Side-chain replacements in a minibinder against UPF0250 protein CMP95_11285

The target is UPF0250 protein CMP95_11285, from Gammaproteobacteria.

Target sequence: MNNRIPLENLKIQFPCEYPIKVIGTTSPKFFMTVMQILLKYDPSLSLAKTSERMSREGKYTSITFQFFAQGEQQLKSMFAELKNCSMVRLVL

Starting binder sequence: DNNVEAVKKELEHDAKTFKNPHQKIVIRALVKEIKKHLKVYRKKLKKGGKPKKEVEKEAEKKVKASEAKQRNLLMSILFGQ

In silico complex, binder last:
């Protein structure tokens, strides 16, 4: 019942597992393209750490990757590269 | 359904399944903004003063702006402004 968290731990602490959500246009290359980008920043990433979901009409694909975030700069660089990927609509 | 509705439905699913509280806050806020944009979109279609394609484009532009705003907020939350 008591789930108090010390104040010094309220912000995200590195290293941590971060569930990156990527939404983009459904295509055969979407998963591989995003996976190749993420592997540059987390070489431990594997298919076992991913889950994929398609929209009702199949136009958009949503993938969640359990990304091992080692630090602020690594995570920032990863987000920046995904933002520049034309297949990617949204990364969170 | 249009592209805006499709994106909203993906995010509604994510809001139910994500466990990270920072991401959930941002996703819920974005869904709320998209619902607002869809309401305006549907009202404009019912009024009938503009081509459907033009009204959809306006709605998608507003949604994309909301997406950018919420992604920037997530960056602030994650990195401890």
């Amino acid at each position: 019942m008591n789930n108090r968290i010390p104040l010094e731990n309220l912000k995200i602490q590195f290293p941590c597992e971060y569930p990156i959500k990527v939404i983009g246009t459904t295509s055969p290359k979407f998963f591989m393209t995003v996976m190749q980008i993420l592997l540059k920043y987390d070489p431990s990433l594997s298919l076992a750490k991913t889950s994929e979901r398609m929209s009702r009409e199949g136009k958009y694909t949503s993938i969640t990757f359990q990304f091992f975030a080692q630090g602020e700069q690594q995570l920032k660089s990863m987000f920046a590269e995904l933002k520049n990927c034309s297949m990617v609509r949204l990364v969170l | 359904d249009n592209n805006v509705e499709a994106v909203k439905k993906e995010l509604e699913h994510d809001a139910k399944t994500f466990k990270n509280p920072h991401q959930k806050i941002v996703i819920r806020a974005l869904v709320k903004e998209i619902k607002k944009h869809l309401k305006v979109y549907r009202k404009k279609l019912k009024k009938g003063g503009k081509p459907k394609k033009e009204v959809e484009k306006e709605a998608e532009k507003k949604v994309k702006a909301s997406e950018a705003k919420q992604r920037n907020l997530l960056m602030s939350i994650l990195f401890g402004q």

Every effect reported here rests on how a predictive model rates the interface, so structures and outcomes alike are computed rather than measured.

The first variant carries K64E, in helix 3 of the binder, and predicted binding is essentially unchanged. The lysine lies against target R89, while the glutamate hardly reaches it, so the opposite charges form no salt bridge. The starting design remains the current lead.

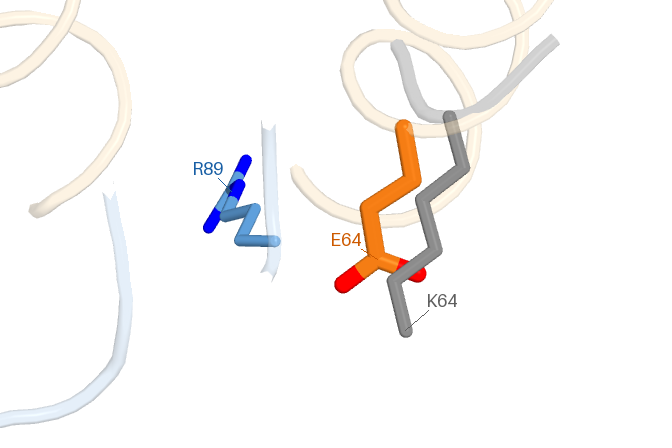
K64E beside target R89, with the old side chain gray, the new one orange and target residues blue. These views use one predicted model apiece and draw its polar contacts as dashes; only those that persist from model to model count as bonds in the text.

K64W, at the same position, gives a poorer predicted binder. The lysine's neighbour was target R89, but the tryptophan variant cannot be placed reliably on the target. That the bulky ring fits badly is only an inference.

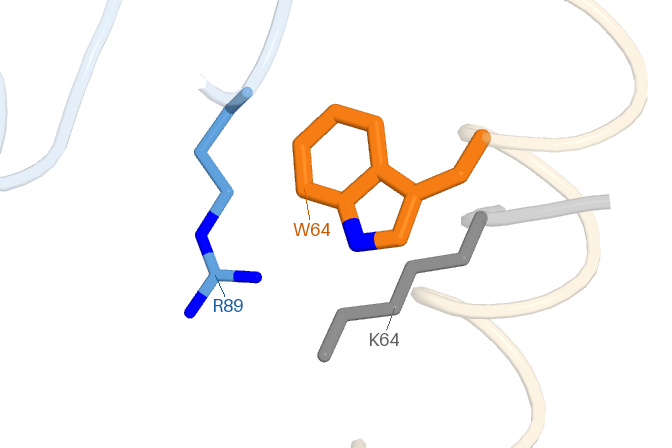
K64W with target R89.

E67F, also in helix 3, brings a large predicted loss. The glutamate rests against target R89 and L90 and forms a salt bridge with the arginine. Phenylalanine cannot keep that charge pair, which may matter in this sequence, although the variant has no dependable pose to inspect.

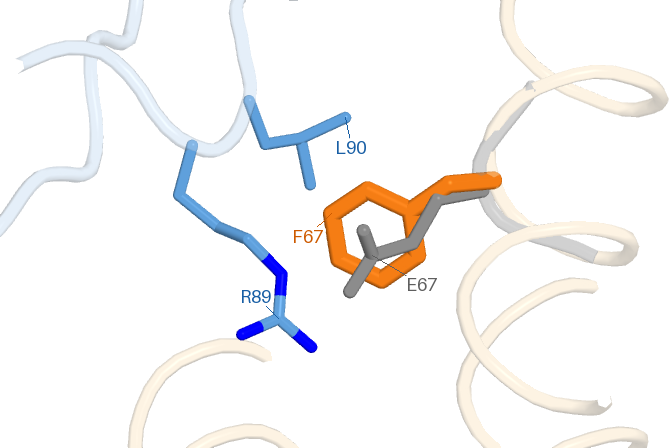
E67F laid onto the earlier pose, with target R89 and L90.

E10D, in helix 1, is predicted to boost binding greatly. The glutamate only grazes target R53 and S62, whereas aspartate forms salt bridges with target K21 and R53 and a hydrogen bond to S62. Binder H22 also gains a hydrogen bond to the backbone of target L10. Here the shorter side chain seems to seat its charge better between the basic residues. This variant becomes the current lead.

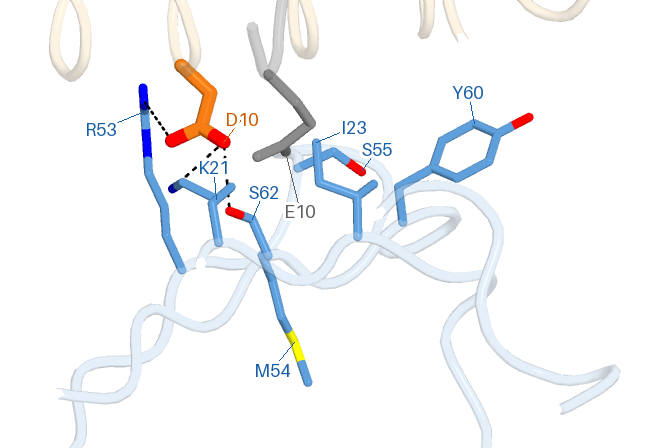
E10D among target residues including K21, R53 and S62.

With F79Q, near the end of binder helix 3, the modelled interaction gets much weaker. The phenylalanine nestles against target E72, L75, K76 and F79, and no reliable pose emerges with glutamine. A polar amide is probably a poor substitute for a ring covering the nonpolar parts of this helical surface.

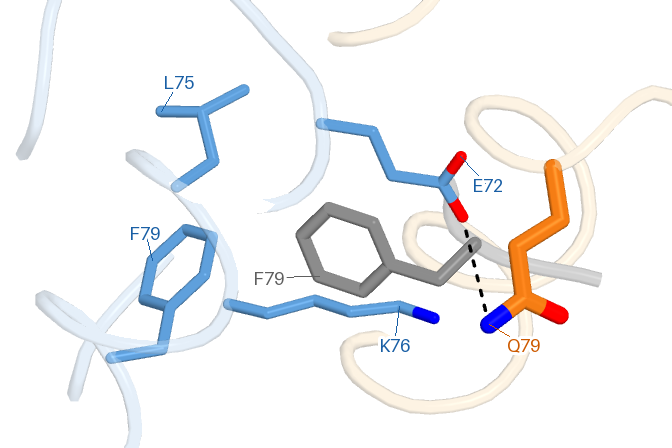
Binder F79Q with target E72, L75, K76 and F79.

Combining E67F with R71T in helix 3 yields a predicted gain. F67 gives up the salt bridge to target R89 but contacts target Y60, R89 and L90. T71 removes a positive charge near target K83 and hydrogen-bonds to the backbone of target V91. Meanwhile, binder E60 switches its salt bridge from target R89 to K59, and binder L30 meets target L90. Since E67F alone fared badly in the starting design, its value appears to depend on context. Both replacements join the current lead.

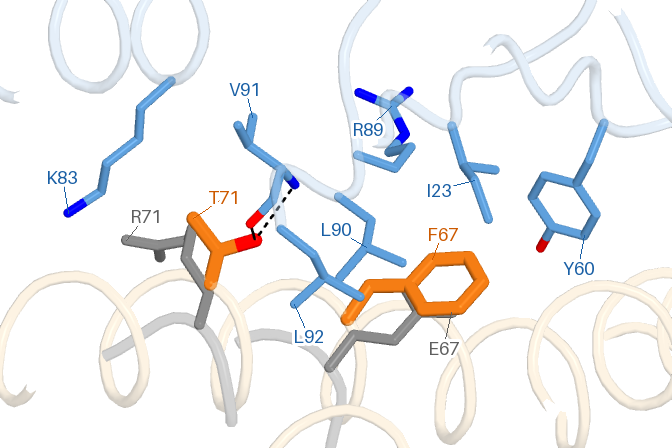
E67F and R71T near target Y60, K83, R89, L90 and V91.

V7F, in helix 1, leaves predicted binding about the same. Valine touches target M54 and Y60, and phenylalanine touches target I23 and Y60. This looks like an even trade of hydrophobic contacts, and V7 stays.

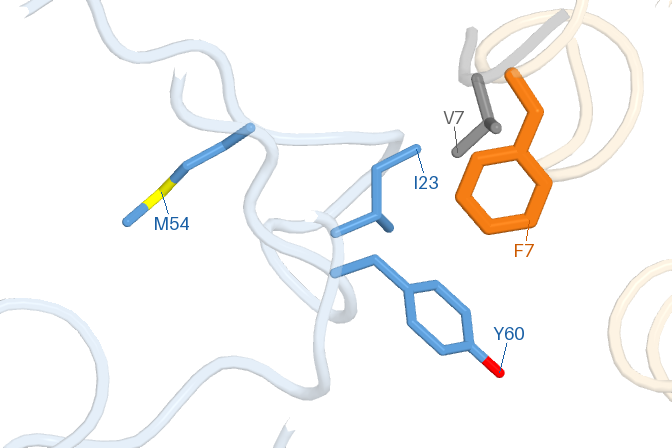
V7F with target I23, M54 and Y60.

N3I in helix 1, together with E60Y in helix 3, is expected to reduce affinity. Both original residues hold target K59, N3 by a hydrogen bond to its backbone and E60 by a salt bridge. In the variant the binder shifts, and both new side chains settle against target R89 and L90. Releasing the K59 loop may be the cost, but neither replacement can be blamed alone.

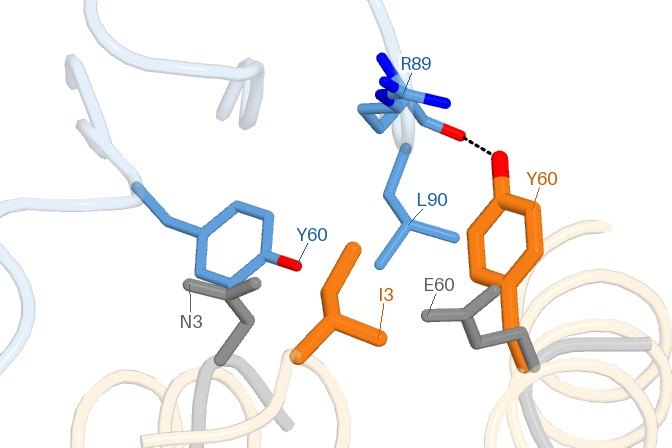
N3I and E60Y with target Y60, R89 and L90, the old binder laid onto the new pose.

The pair D10E and E60H makes no appreciable difference to the modelled interaction. E10 keeps the links to target K21 and S62 but loses the salt bridge to R53. H60 exchanges the salt bridge with target K59 for packing and a hydrogen bond with target Y60. These changes may balance, and the current lead stands.

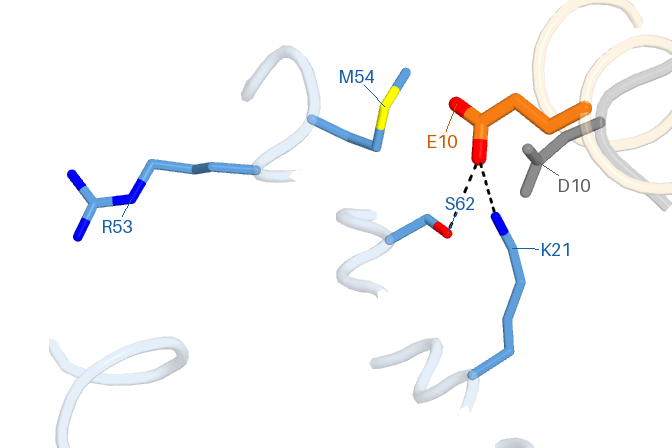
D10E with target K21, R53, M54 and S62.

The helix 3 variant F67L is a poorer predicted binder. Leucine still touches target R89 and L90 but lacks the ring's contact with target Y60. In this background, the reach of the aromatic side chain seems to matter beyond simple hydrophobicity.

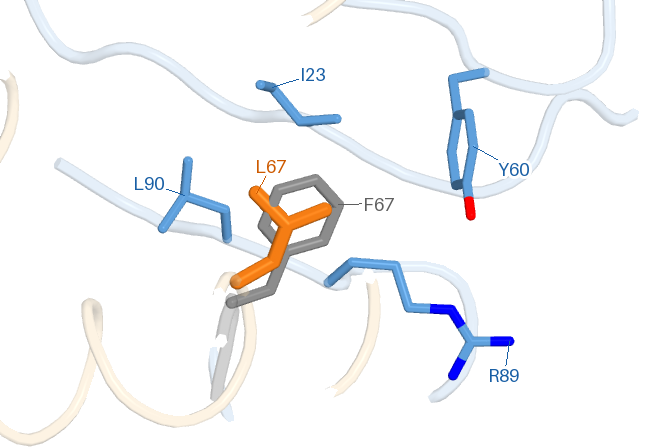
F67L with target I23, Y60, R89 and L90.

D10Q in helix 1 with M75V in helix 3 is predicted to diminish binding. Neutral glutamine keeps the hydrogen bond to target S62 but forfeits the salt bridges to target K21 and R53. Valine, like methionine, contacts target F79. The missing charge is a plausible cause, though the two replacements are not tested separately.

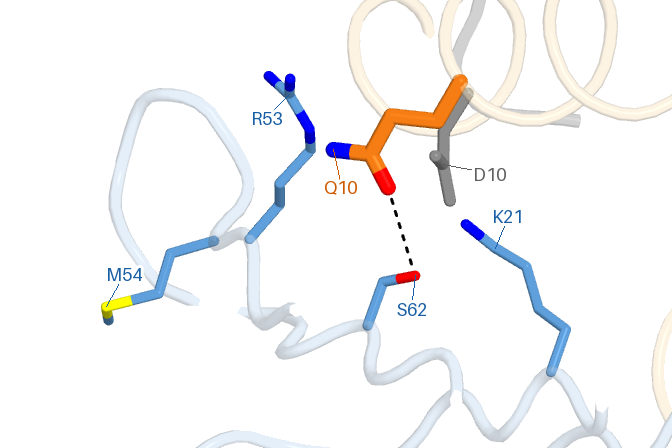
D10Q with target K21, R53, M54 and S62.

D10E on its own is neutral for predicted affinity. Glutamate now makes the same salt bridges to target K21 and R53, and the same hydrogen bond to S62, as aspartate. The large difference between these acids in the starting design therefore seems to depend on the rest of the interface. The current lead keeps D10.

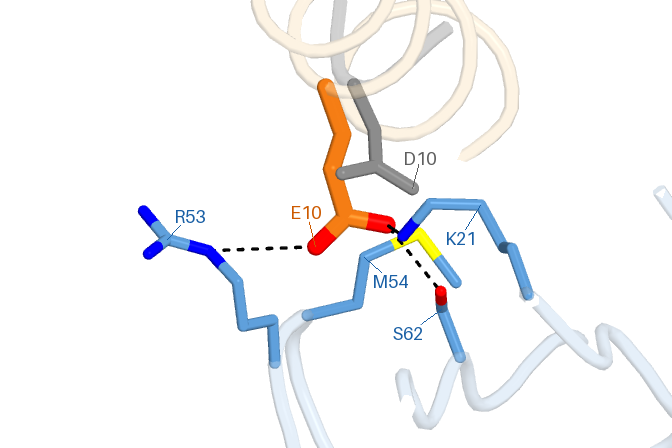
D10E beside target K21, R53, M54 and S62.

F18A, in the loop after helix 1, and Q23F, in helix 2, together cause a large predicted loss. F18 covers target P19, K21 and T64, while Q23 hydrogen-bonds to target Y18 and to the backbone of target P19 and L92. Alanine lacks the ring, and a phenylalanine side chain cannot make those bonds. Either could be responsible, and the variant's placement is too uncertain to say more.

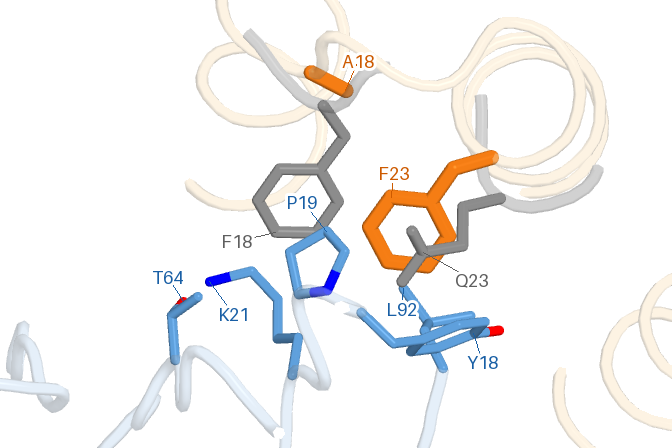
F18A and Q23F with target Y18, P19, K21, T64 and L92.

With A6Y, in helix 1, the modelled interaction holds steady. Alanine has no consistent partner, whereas tyrosine lies along target R53, M54 and S55 and hydrogen-bonds to the M54 backbone. The contacts do not explain why this brings no benefit, and A6 is retained.

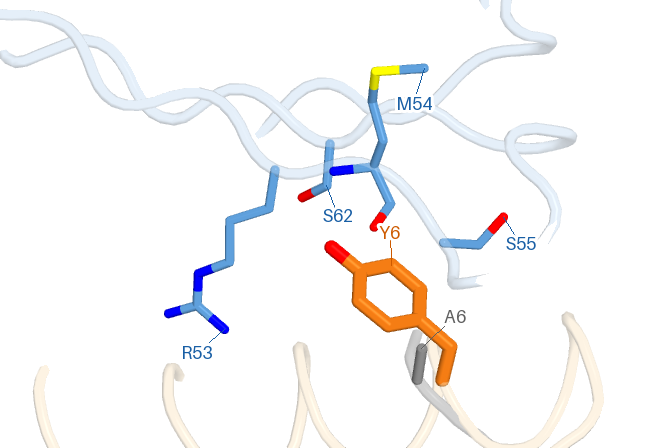
A6Y with target R53, M54, S55 and S62.

A variant with N3Y in helix 1 and M75Y in helix 3 is a far poorer predicted binder. The pose moves, and position 3 leaves target G58 and K59 for Y60 and R89. Y75 finds no stable contact, where methionine touched target F79. Either larger side chain might force the rearrangement, which also separates binder V7 from target Y60 and binder L30 from target L90.

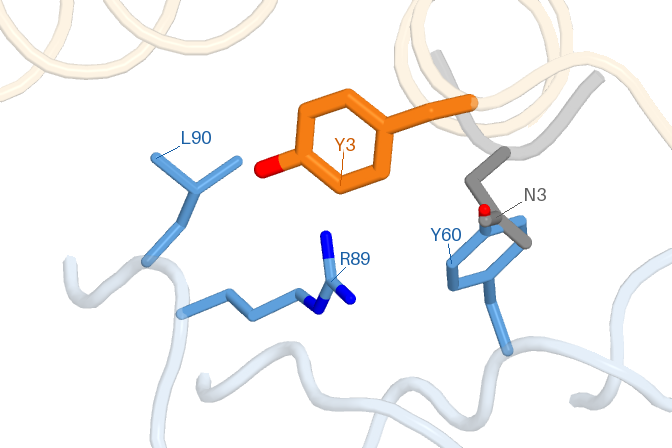
N3Y with target Y60, R89 and L90, the old binder laid onto the new pose.

H13N and D14L, neighbours in helix 1, are expected to reduce affinity sharply. H13 hydrogen-bonds to target R53, and D14 forms salt bridges with target K21 and R53. The variant yields no trustworthy pose. Withdrawing an acid from this basic patch is likely to be costly, but the histidine's share is unknown.

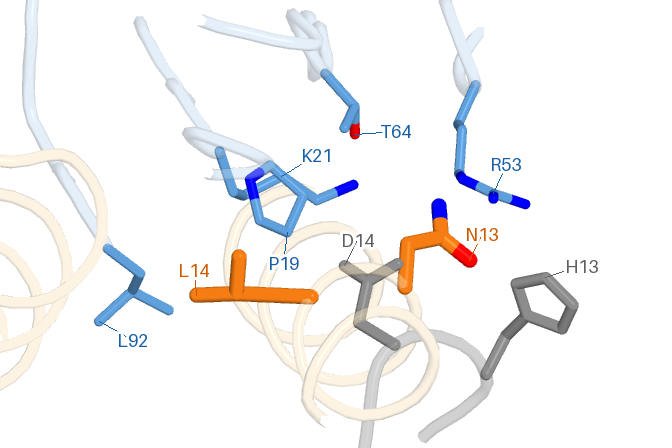
H13N and D14L laid onto the earlier pose, near target K21 and R53.

H22A in helix 2 plus M75E in helix 3 produces neither a predicted gain nor a loss. Alanine drops the hydrogen bond to the backbone of target L10. Glutamate stays against target F79 and adds a salt bridge with target K83. The effects may cancel or both be small, and neither replacement is kept.

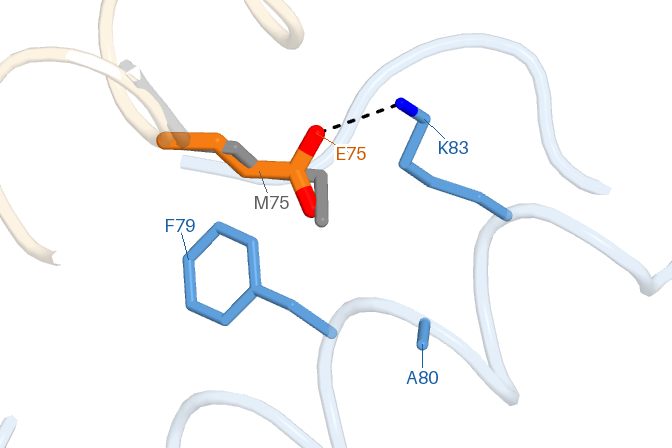
M75E with target F79, A80 and K83.

With F18Y in the loop and E60P in helix 3, the modelled interaction gets weaker. Tyrosine gains a hydrogen bond to the backbone of target P19 but loses the packing against target K21 and T64. Proline removes the salt bridge to target K59 and may also strain the helix. Their contributions cannot be separated.

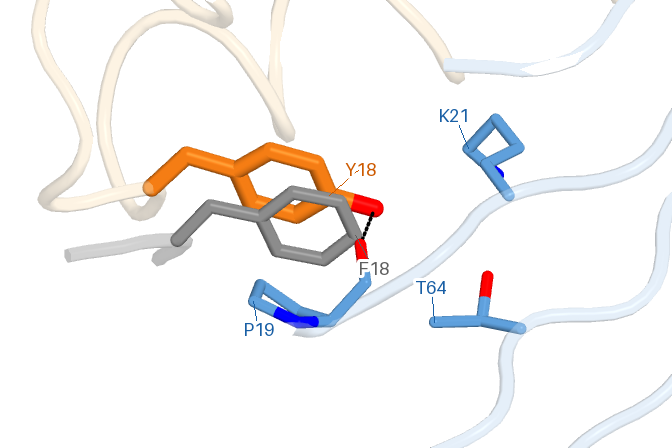
F18Y with target P19, K21 and T64.

K64E, now made in helix 3 of the current lead, gives a better predicted binder. Lysine puts a positive charge next to target R89, whereas glutamate forms salt bridges with target K59 and R89 and a hydrogen bond to target Y60. The same replacement made no difference at the start, when binder E60 and E67 both paired with R89. With those pairs gone, the arginine is plausibly free to take a new partner. The replacement is carried forward.

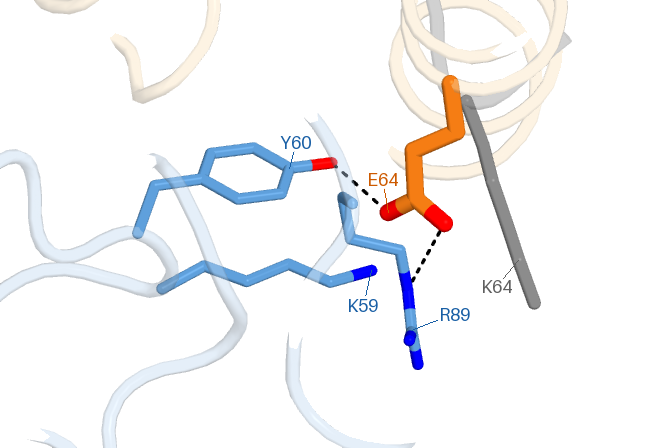
K64E with target K59, Y60 and R89.

The best design overall carries E10D, K64E, E67F and R71T. It is a far better predicted binder than the start, and its interface is modelled with confidence.

Final binder sequence: DNNVEAVKKDLEHDAKTFKNPHQKIVIRALVKEIKKHLKVYRKKLKKGGKPKKEVEKEAEKKVEASFAKQTNLLMSILFGQ

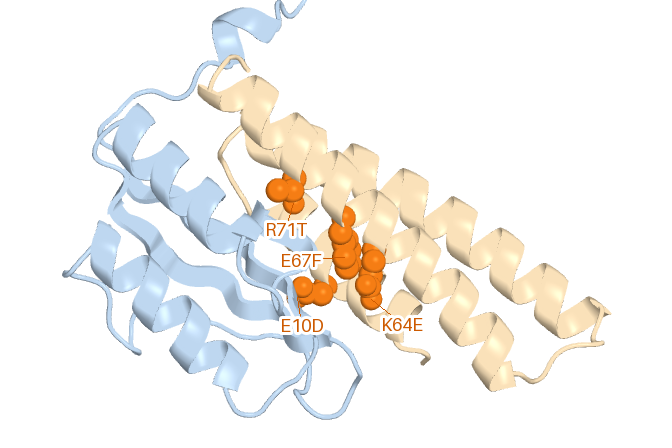
The final complex, with the target pale blue, the binder pale orange and side chains that differ from the start as orange spheres.

Against this target, the predictions favor acidic side chains facing two basic patches. Binder positions 10 and 14 serve the patch around target K21 and R53, with aspartate the safer acid at 10, although glutamate matches it in a later background. Glutamates at binder 60 and 64 serve the patch formed by target K59 and R89. Nearby, the favored combination is phenylalanine at binder 67 with a small, neutral hydrogen-bonding residue at 71.

The predictions also favor keeping phenylalanine at binder 79, against the target's helix. Binder N3, H13, F18 and Q23 supply hydrogen bonds and packing that appear worth preserving, though the evidence for them, as for D14 and E60, comes from paired replacements. Extra aromatic bulk at binder 6 or 7 offers no predicted advantage. The things to avoid are positive charges beside target K83 and R89, tryptophan at binder 64, leucine at 67, glutamine at 79, and combinations that strip acids from the K21 patch or draw the binder off the target's K59 loop.